# Substitutions in a nanobody against Chitinophaga FlgN

The helical site on the FlgN protein from Chitinophaga poses a mixed chemical problem. Phenylalanines and leucines lie among arginines and aspartates, so a binder must cover nonpolar surface while accommodating charges of both signs. All structures and binding effects described here were predicted by computation, and none is an experimental finding.

Target sequence: MKNELCEMLHQNEAWKEILKQLENENIFFKTKLTDILTTDLPKVQLAHLEFFQSRFLKMDSRIGLLRHEIREYTILLKQQTGSLEQEFLNRYKNLRENIFSIRESFQLLRADFQDYLSDAFPGISAKHIG

Starting nanobody: DVQLVESGGGVVQPGGSLRLSCVASGYISSDSRLGWYRQAPGKEREKVAHIIGLDIAHYADSAKGRFTISRDESKNTVYLQMNSLRPEDTAAYYCRAYDPDDGDEYWGQGTLVTVSS

This is the structural model for those sequences.
Amino acid sequence: MKNELCEMLHQNEAWKEILKQLENENIFFKTKLTDILTTDLPKVQLAHLEFFQSRFLKMDSRIGLLRHEIREYTILLKQQTGSLEQEFLNRYKNLRENIFSIRESFQLLRADFQDYLSDAFPGISAKHIG
Amino acid sequence: DVQLVESGGGVVQPGGSLRLSCVASGYISSDSRLGWYRQAPGKEREKVAHIIGLDIAHYADSAKGRFTISRDESKNTVYLQMNSLRPEDTAAYYCRAYDPDDGDEYWGQGTLVTVSS
């Protein structure tokens, strides 16, 4: 009982740290994209960069939503006394799945953007943070 | 529910060409990664190519310069044009759609490509 609640509270803090790391990486890639967009670009490259910009902005929204849901869940967990209801276990499971999904999505977005930069802008590498 | 149907496989001599098609039934998110994978007998399945958006394509090293992936959004179809085919390209070829926003994944049943002298 207490161990299960304590484990969930500990996991919530770990999820907050994961989201902070994703947010920082997302900011890094948005900044890199903005720097490229200040240059004079062919229409095809501009359209490709706008696609990636939309994906990074969607990532911002997903991070914000999950951060809000974890905060609400943490508050409700701290108010619990006694045994956890099934509703709280289901919410915990859904949050865990969403954290896994957002990490996978960001890894793919990062890889696709890095591959695109290697092909379209061979002098620029997302691997080297300036 | 989405179903992917591949076509265009067959038997061809080395140096020949084939064009694979993958028609999707049902909704495919605009953010989905669409791609082709292959599996030769006794080997692990490997990525051949994928496309994101309308025309941002990426290729495995073994496919670069010989294969071209493309998409016709109006027909909900993904193509793989395979030129300069080699015996080592012999495999079952599978179409894949993956939505990275929610993890939805769809595979076709595959189409067999045989390259023999």

Residues are numbered sequentially along each chain, not by an antibody scheme. Each mutant was built on and compared with the incumbent, the best design up to that point.

## I52L/L54Y/E105D

With I52L/L54Y/E105D included, the binder was predicted to outbind the starting design, and it became the incumbent. In CDR2, Leu52 packed against target Phe51, Phe52 and Asp112, as isoleucine had. Binder Tyr54 made no steady contact, and binder Asp105 lay near the like-charged target Glu104. Binder His58 gained a hydrogen bond to target Asp119, but the substituted residues' own contacts did not explain the gain.

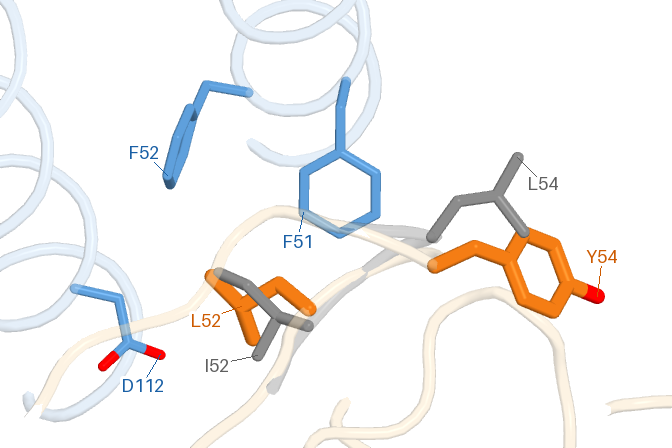
I52L/L54Y near target Phe51, Phe52 and Asp112, with old side chains gray, new ones orange and target residues blue. These views use one predicted model apiece and draw its polar contacts as dashes; only those that persist from model to model count as bonds in the text.

## A57T/P100Y/G103M

Mutant A57T/P100Y/G103M gave a predicted affinity gain and was carried forward. In CDR3, Pro100 had packed only against target Arg55. Tyr100 also reached target Phe51, Leu108 and Leu109 and hydrogen-bonded to Asp112. Binder Met103 covered target Ser101 and Ser105, where glycine had scarcely made contact, while binder Thr57 stayed peripheral. The larger CDR3 side chains plausibly helped by burying more surface, though neither was tested alone.

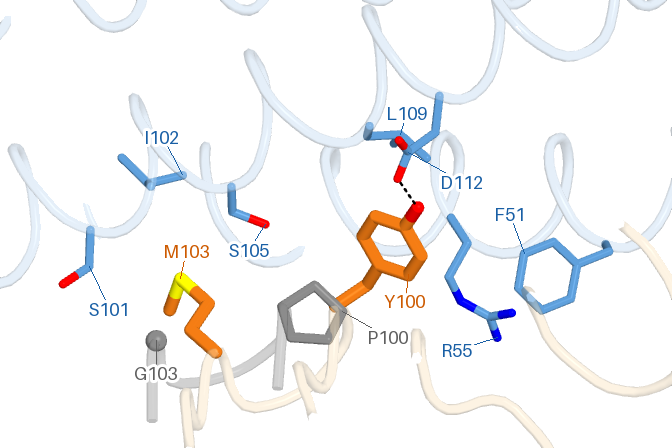
P100Y/G103M with target Phe51, Arg55, Ser101, Ser105, Leu109 and Asp112.

## R33T/Y98W

When R33T/Y98W was modeled, the complex was destabilized. In CDR1, Arg33 had formed a salt bridge with target Asp112 and packed on Leu108, whereas the short Thr33 only grazed Asp112. Binder Trp98 bonded to that aspartate but gave up tyrosine's hydrogen bond to target Ser105. Either loss may have mattered.

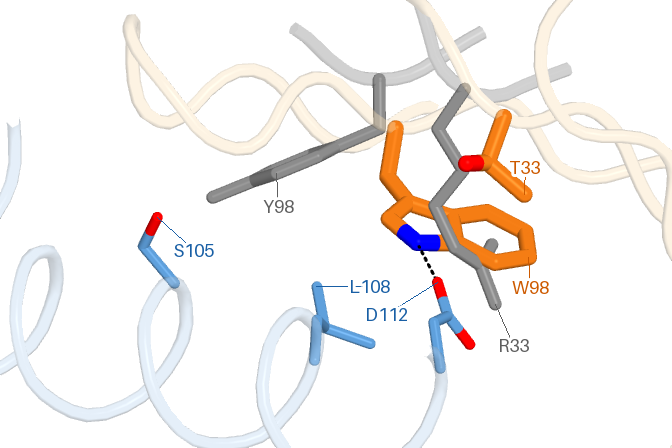
R33T/Y98W with target Ser105, Leu108 and Asp112.

## L52A/Y98V

With L52A/Y98V, predicted engagement was preserved, and the incumbent stayed. Of their earlier target partners, binder Ala52 kept only Phe51 and binder Val98 only Leu108. Binder Tyr54 picked up contacts with target Ala47, His48 and Phe51, perhaps compensating for the smaller side chains.

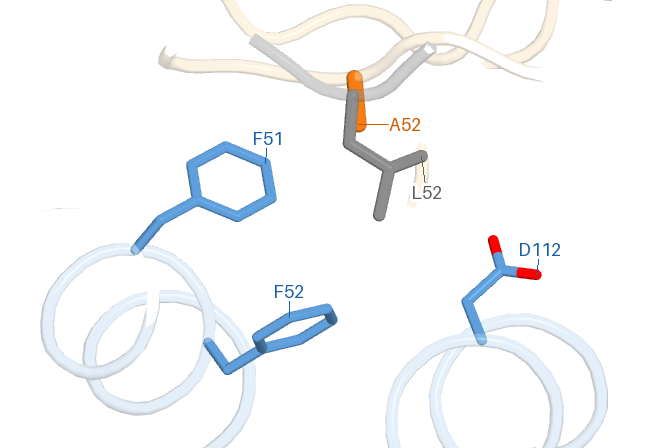
L52A with target Phe51, Phe52 and Asp112.

## L52F/D55E/Y100M

The computed outcome of L52F/D55E/Y100M was severe destabilization. The substitutions altered the binder's contacts with the target phenylalanines, target His48 and the Leu108/Leu109 patch all at once. No reliable bound arrangement emerged, so the cause could not be located.

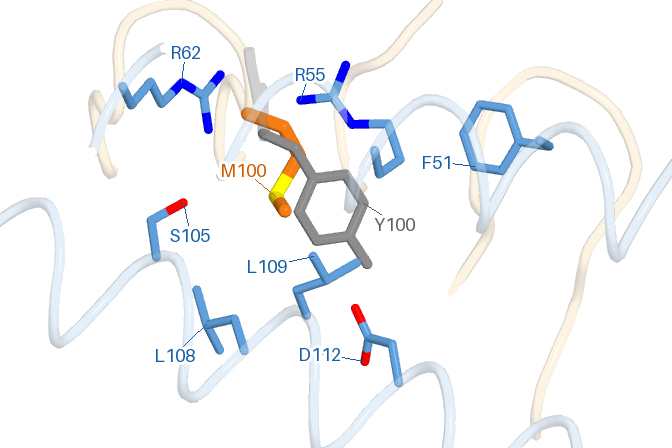
Y100M with target Phe51, Arg55, Leu108, Leu109 and Asp112.

## D31T/G53Y/Y100F

Carrying D31T/G53Y/Y100F, the binder was predicted to track the incumbent closely and did not replace it. Binder Phe100 still packed on target Arg55, Leu108 and Leu109, but lost Phe51 and, lacking a hydroxyl, the bond to Asp112. Binder Thr31 left target Phe51 to hydrogen-bond with Arg55, while binder Tyr53 covered Phe51. These exchanges apparently balanced.

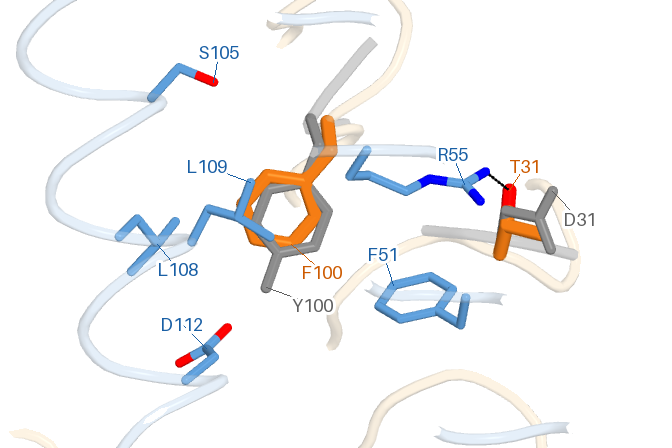
D31T/Y100F with target Phe51, Arg55, Leu108, Leu109 and Asp112.

## D31E/L52Y/Y98N

Mutant D31E/L52Y/Y98N showed a predicted affinity loss. Binder Glu31 formed a salt bridge with target Arg55, and binder Tyr52 kept leucine's contacts while adding a bond to the target Asp112 backbone. Binder Asn98, however, lost target Ser105 and hardly reached Leu108. Valine at 98 had kept Leu108 in a tolerated mutant, suggesting that this nonpolar contact mattered.

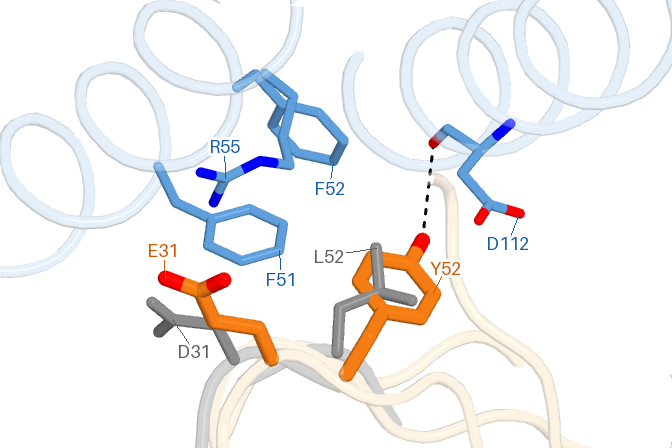
D31E/L52Y with target Phe51, Phe52, Arg55 and Asp112.

## L52K/Y98L/D101T

Modeling L52K/Y98L/D101T strongly destabilized the complex, and the binder adopted a different pose. Its Lys52 left the target phenylalanines, and its Leu98 moved to target Phe51 and Asp112. Binder Thr101 lost aspartate's salt bridges to target Arg55 and Lys58. Placing a charge against aromatic surface was a plausible, though unisolated, cause.

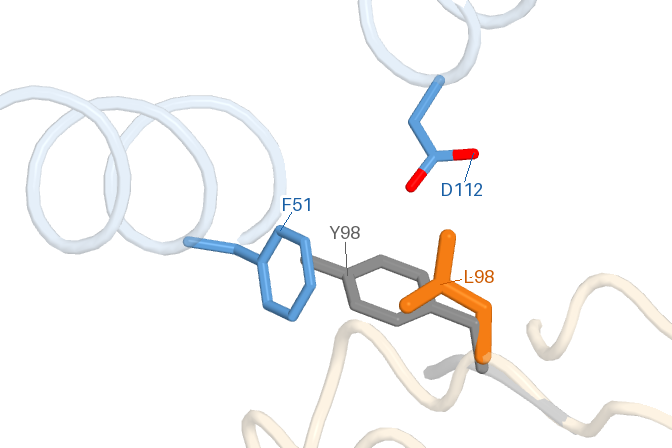
Y98L with target Phe51 and Asp112, the old binder laid onto the new pose.

## R33H/G53P

R33H/G53P enhanced predicted engagement, and this mutant became the incumbent. Binder His33 replaced the salt bridge to target Asp112 with a hydrogen bond and, unlike threonine earlier, kept Leu108. Binder Pro53 packed on target Phe51, which glycine had only brushed, and may have stiffened CDR2. Binder Tyr54 engaged target Ala47, His48 and Phe51 as binder Asp55 released His48. That shift had also occurred without any gain, so it was unlikely to be the whole explanation.

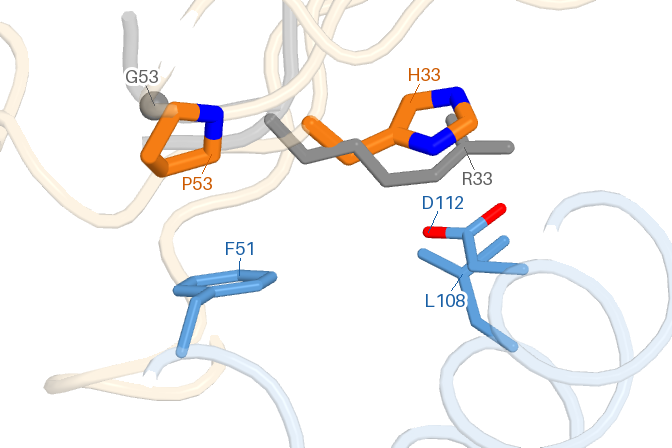
R33H/G53P with target Phe51, Leu108 and Asp112.

## Y54F/I56H/Y100H

The modeled result of Y54F/I56H/Y100H was a large destabilization. Binder His56 traded isoleucine's packing on target His48 and Phe52 for a bond to Asp119. Binder His100 kept the target leucines and Asp112 but lost Arg55, and binder Phe54 and Leu52 both lost target Phe51. Thinner coverage in both loops may have added up.

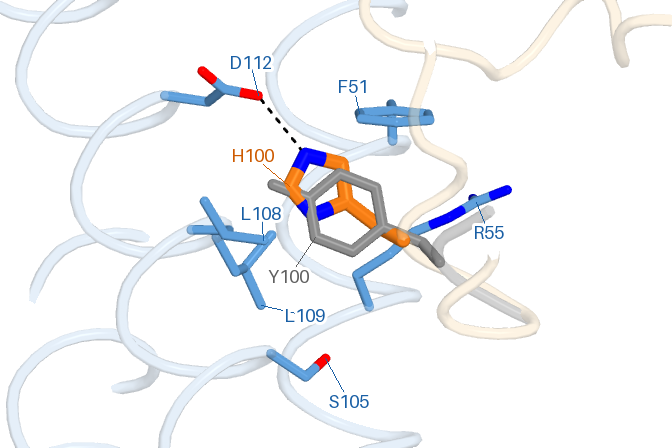
Y100H with target Phe51, Arg55, Leu108, Leu109 and Asp112.

## I56H/T57H

With I56H/T57H included, the binder was expected to match the incumbent, which was retained. Binder His56 again lost target Phe52 and bonded to Asp119, but here kept His48. Binder His57 remained marginal, like threonine. I56H alone was therefore unlikely to explain the preceding loss.

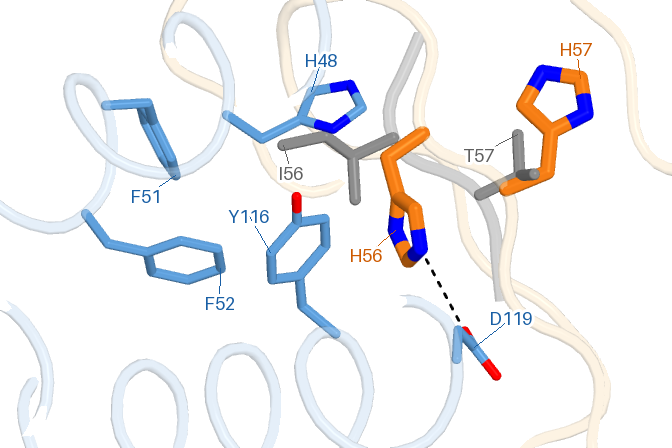
I56H/T57H with target His48, Phe51, Phe52, Tyr116 and Asp119.

## Y54F/Y100L

Mutant Y54F/Y100L yielded predicted parity and was not adopted. Binder Phe54 retained target Phe51 and the backbone bond to His48. Binder Leu100 lost the target leucines and Asp112 but held Phe51 and the backbone bonds to Arg55 and Arg62. An aromatic ring at 100 thus appeared dispensable in this background.

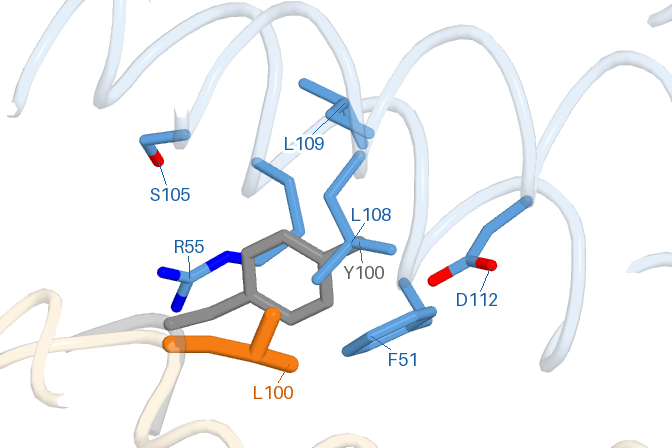
Y100L with target Phe51, Arg55, Leu108, Leu109 and Asp112.

## Y54R/H58N/D101T

When Y54R/H58N/D101T was modeled, the complex was essentially unaffected, leaving the incumbent in place. Binder Arg54 exchanged ring packing for a bond to the target Ala47 backbone. Binder Asn58 reproduced histidine's packing on target Asp115 and bond to Asp119. Binder Thr101 lost the salt bridge to target Arg55 but kept the backbone bond to Arg62, suggesting that the charge was expendable.

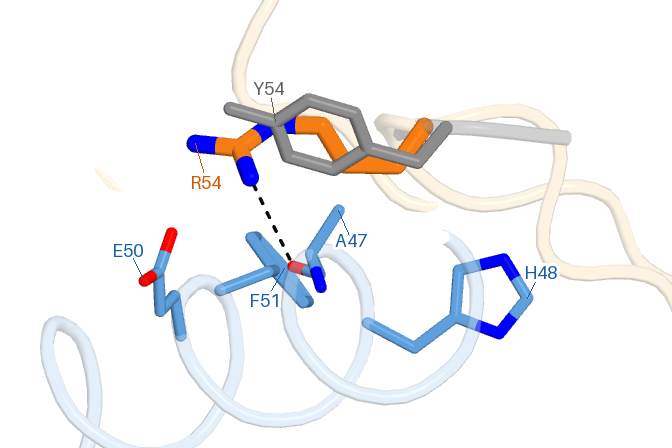
Y54R with target Ala47, His48, Glu50 and Phe51.

## Y54F/Y100F/D102V

On taking Y54F/Y100F/D102V, the binder kept its predicted engagement without displacing the incumbent. Both phenylalanines retained the tyrosines' packing, although binder Phe100 lost several hydrogen bonds, including that to target Asp112. Binder Val102, like aspartate, only skirted target Arg62. Neither hydroxyl seemed essential.

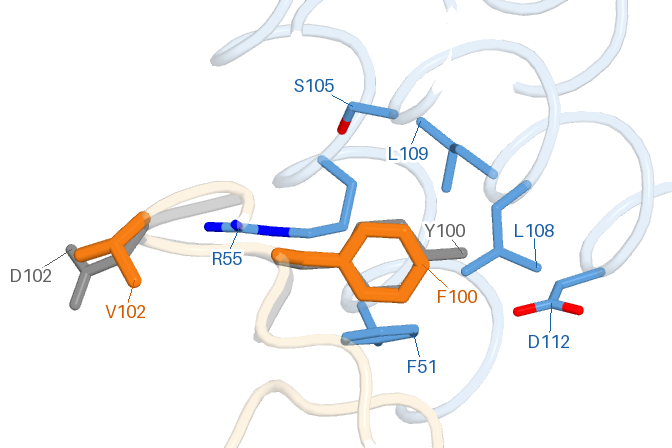
Y100F/D102V with target Phe51, Arg55, Leu108, Leu109 and Asp112.

## H58Y/Y98L

The computed effect of H58Y/Y98L was to destabilize the complex. Binder Tyr58 stayed on target Asp115 but lost the bond to Asp119. Binder Leu98 kept tyrosine's packing without its bond to target Ser105. Tolerated mutants had also lacked the Ser105 bond, which pointed tentatively to position 58.

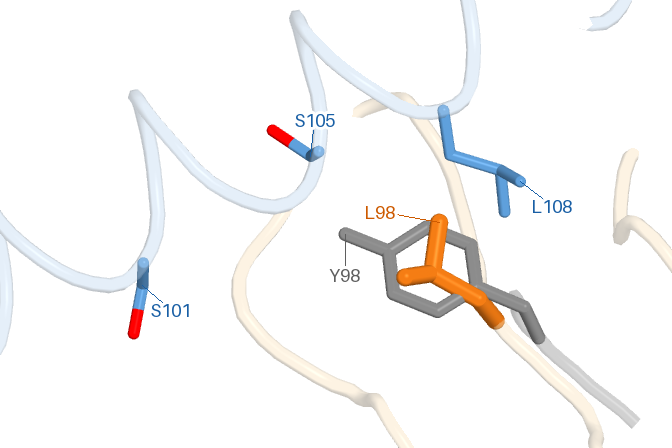
Y98L with target Ser101, Ser105 and Leu108.

## H58T/Y100W/D101S

With H58T/Y100W/D101S, the binder was predicted to underperform the incumbent. Its Thr58 bonded to target Asp112 instead of Asp119. The bulky binder Trp100 left target Phe51 and both leucines for Met59, Arg62 and Ser105, and binder Ser101 lost its hold on target Arg55 and Arg62. Any of these changes could have contributed.

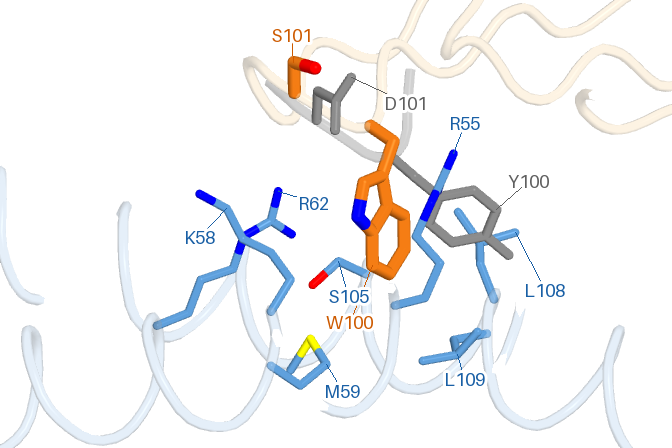
Y100W/D101S with target Arg55, Met59, Arg62, Ser105, Leu108 and Leu109.

## D31G/R96G/Y100K

Mutant D31G/R96G/Y100K showed a large predicted affinity loss, with no dependable pose. The glycines removed binder side chains that had met target Phe51, Arg55 and Leu108. Lysine at 100 put a positive charge where the ring had lain between target Arg55 and the leucines, a probable mismatch, although no new contacts could be assigned.

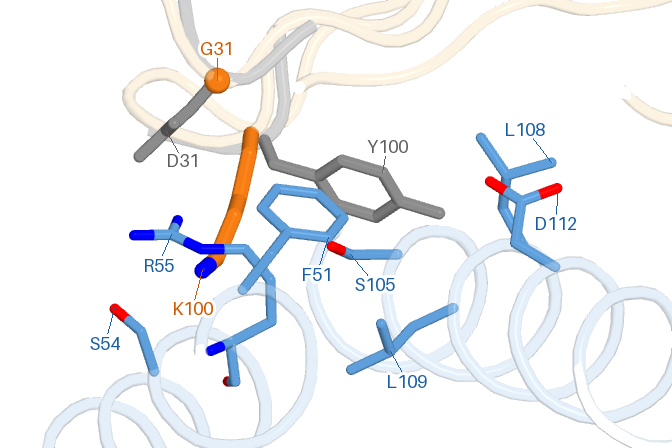
D31G/Y100K laid onto the incumbent's pose, with target Phe51, Arg55, Leu108, Leu109 and Asp112.

## D101E/M103W

In the model, D101E/M103W destabilized the complex. Binder Glu101 formed salt bridges with target Arg55 and Lys58, but binder residues 100 and 101 both lost their backbone bonds to target Arg62. Binder Trp103 reached target Met59 and left Ser101. The larger side chains may have displaced CDR3, at a cost the extra ion pair did not repay.

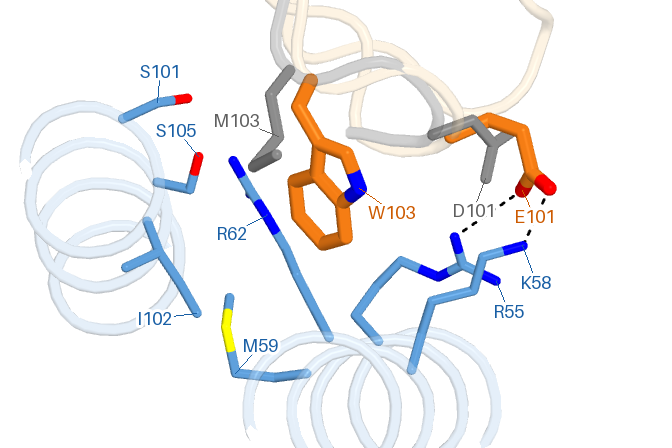
D101E/M103W with target Arg55, Lys58, Met59, Arg62, Ser101 and Ser105.

## What the predictions favored

The best design combined I52L/L54Y/E105D, A57T/P100Y/G103M and R33H/G53P. Its predicted binding was far better than that of the start, and its interface was modeled with confidence.

Final nanobody: DVQLVESGGGVVQPGGSLRLSCVASGYISSDSHLGWYRQAPGKEREKVAHILPYDITHYADSAKGRFTISRDESKNTVYLQMNSLRPEDTAAYYCRAYDYDDMDDYWGQGTLVTVSS

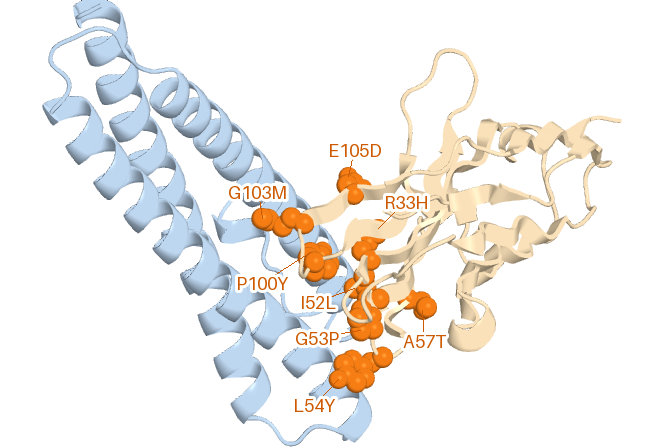
The whole final complex, with the target pale blue, the binder pale orange and side chains that differ from the start as orange spheres.

The predictions favored nonpolar coverage of target Phe51 and Phe52 by binder Leu52, Pro53 and Ile56, with more freedom at position 54. In CDR3 they favored tyrosine at 100, with phenylalanine or leucine tolerated, Tyr98 on target Leu108, and Met103 over the target serines. The backbone bonds from this loop to target Arg62 appeared more valuable than added salt bridges. The target's aspartates were best met by hydrogen-bond donors that fitted: binder His33 at Asp112, and histidine or asparagine at 58 for Asp119.

Because substitutions were made in groups, the cautions remain inferences. The models disfavored mutants with lysine at binder position 52 or 100, histidine or methionine at 100, or tryptophan in CDR3, as well as those that lost the bond from position 58 to target Asp119 or withdrew position 33 or 98 from target Leu108.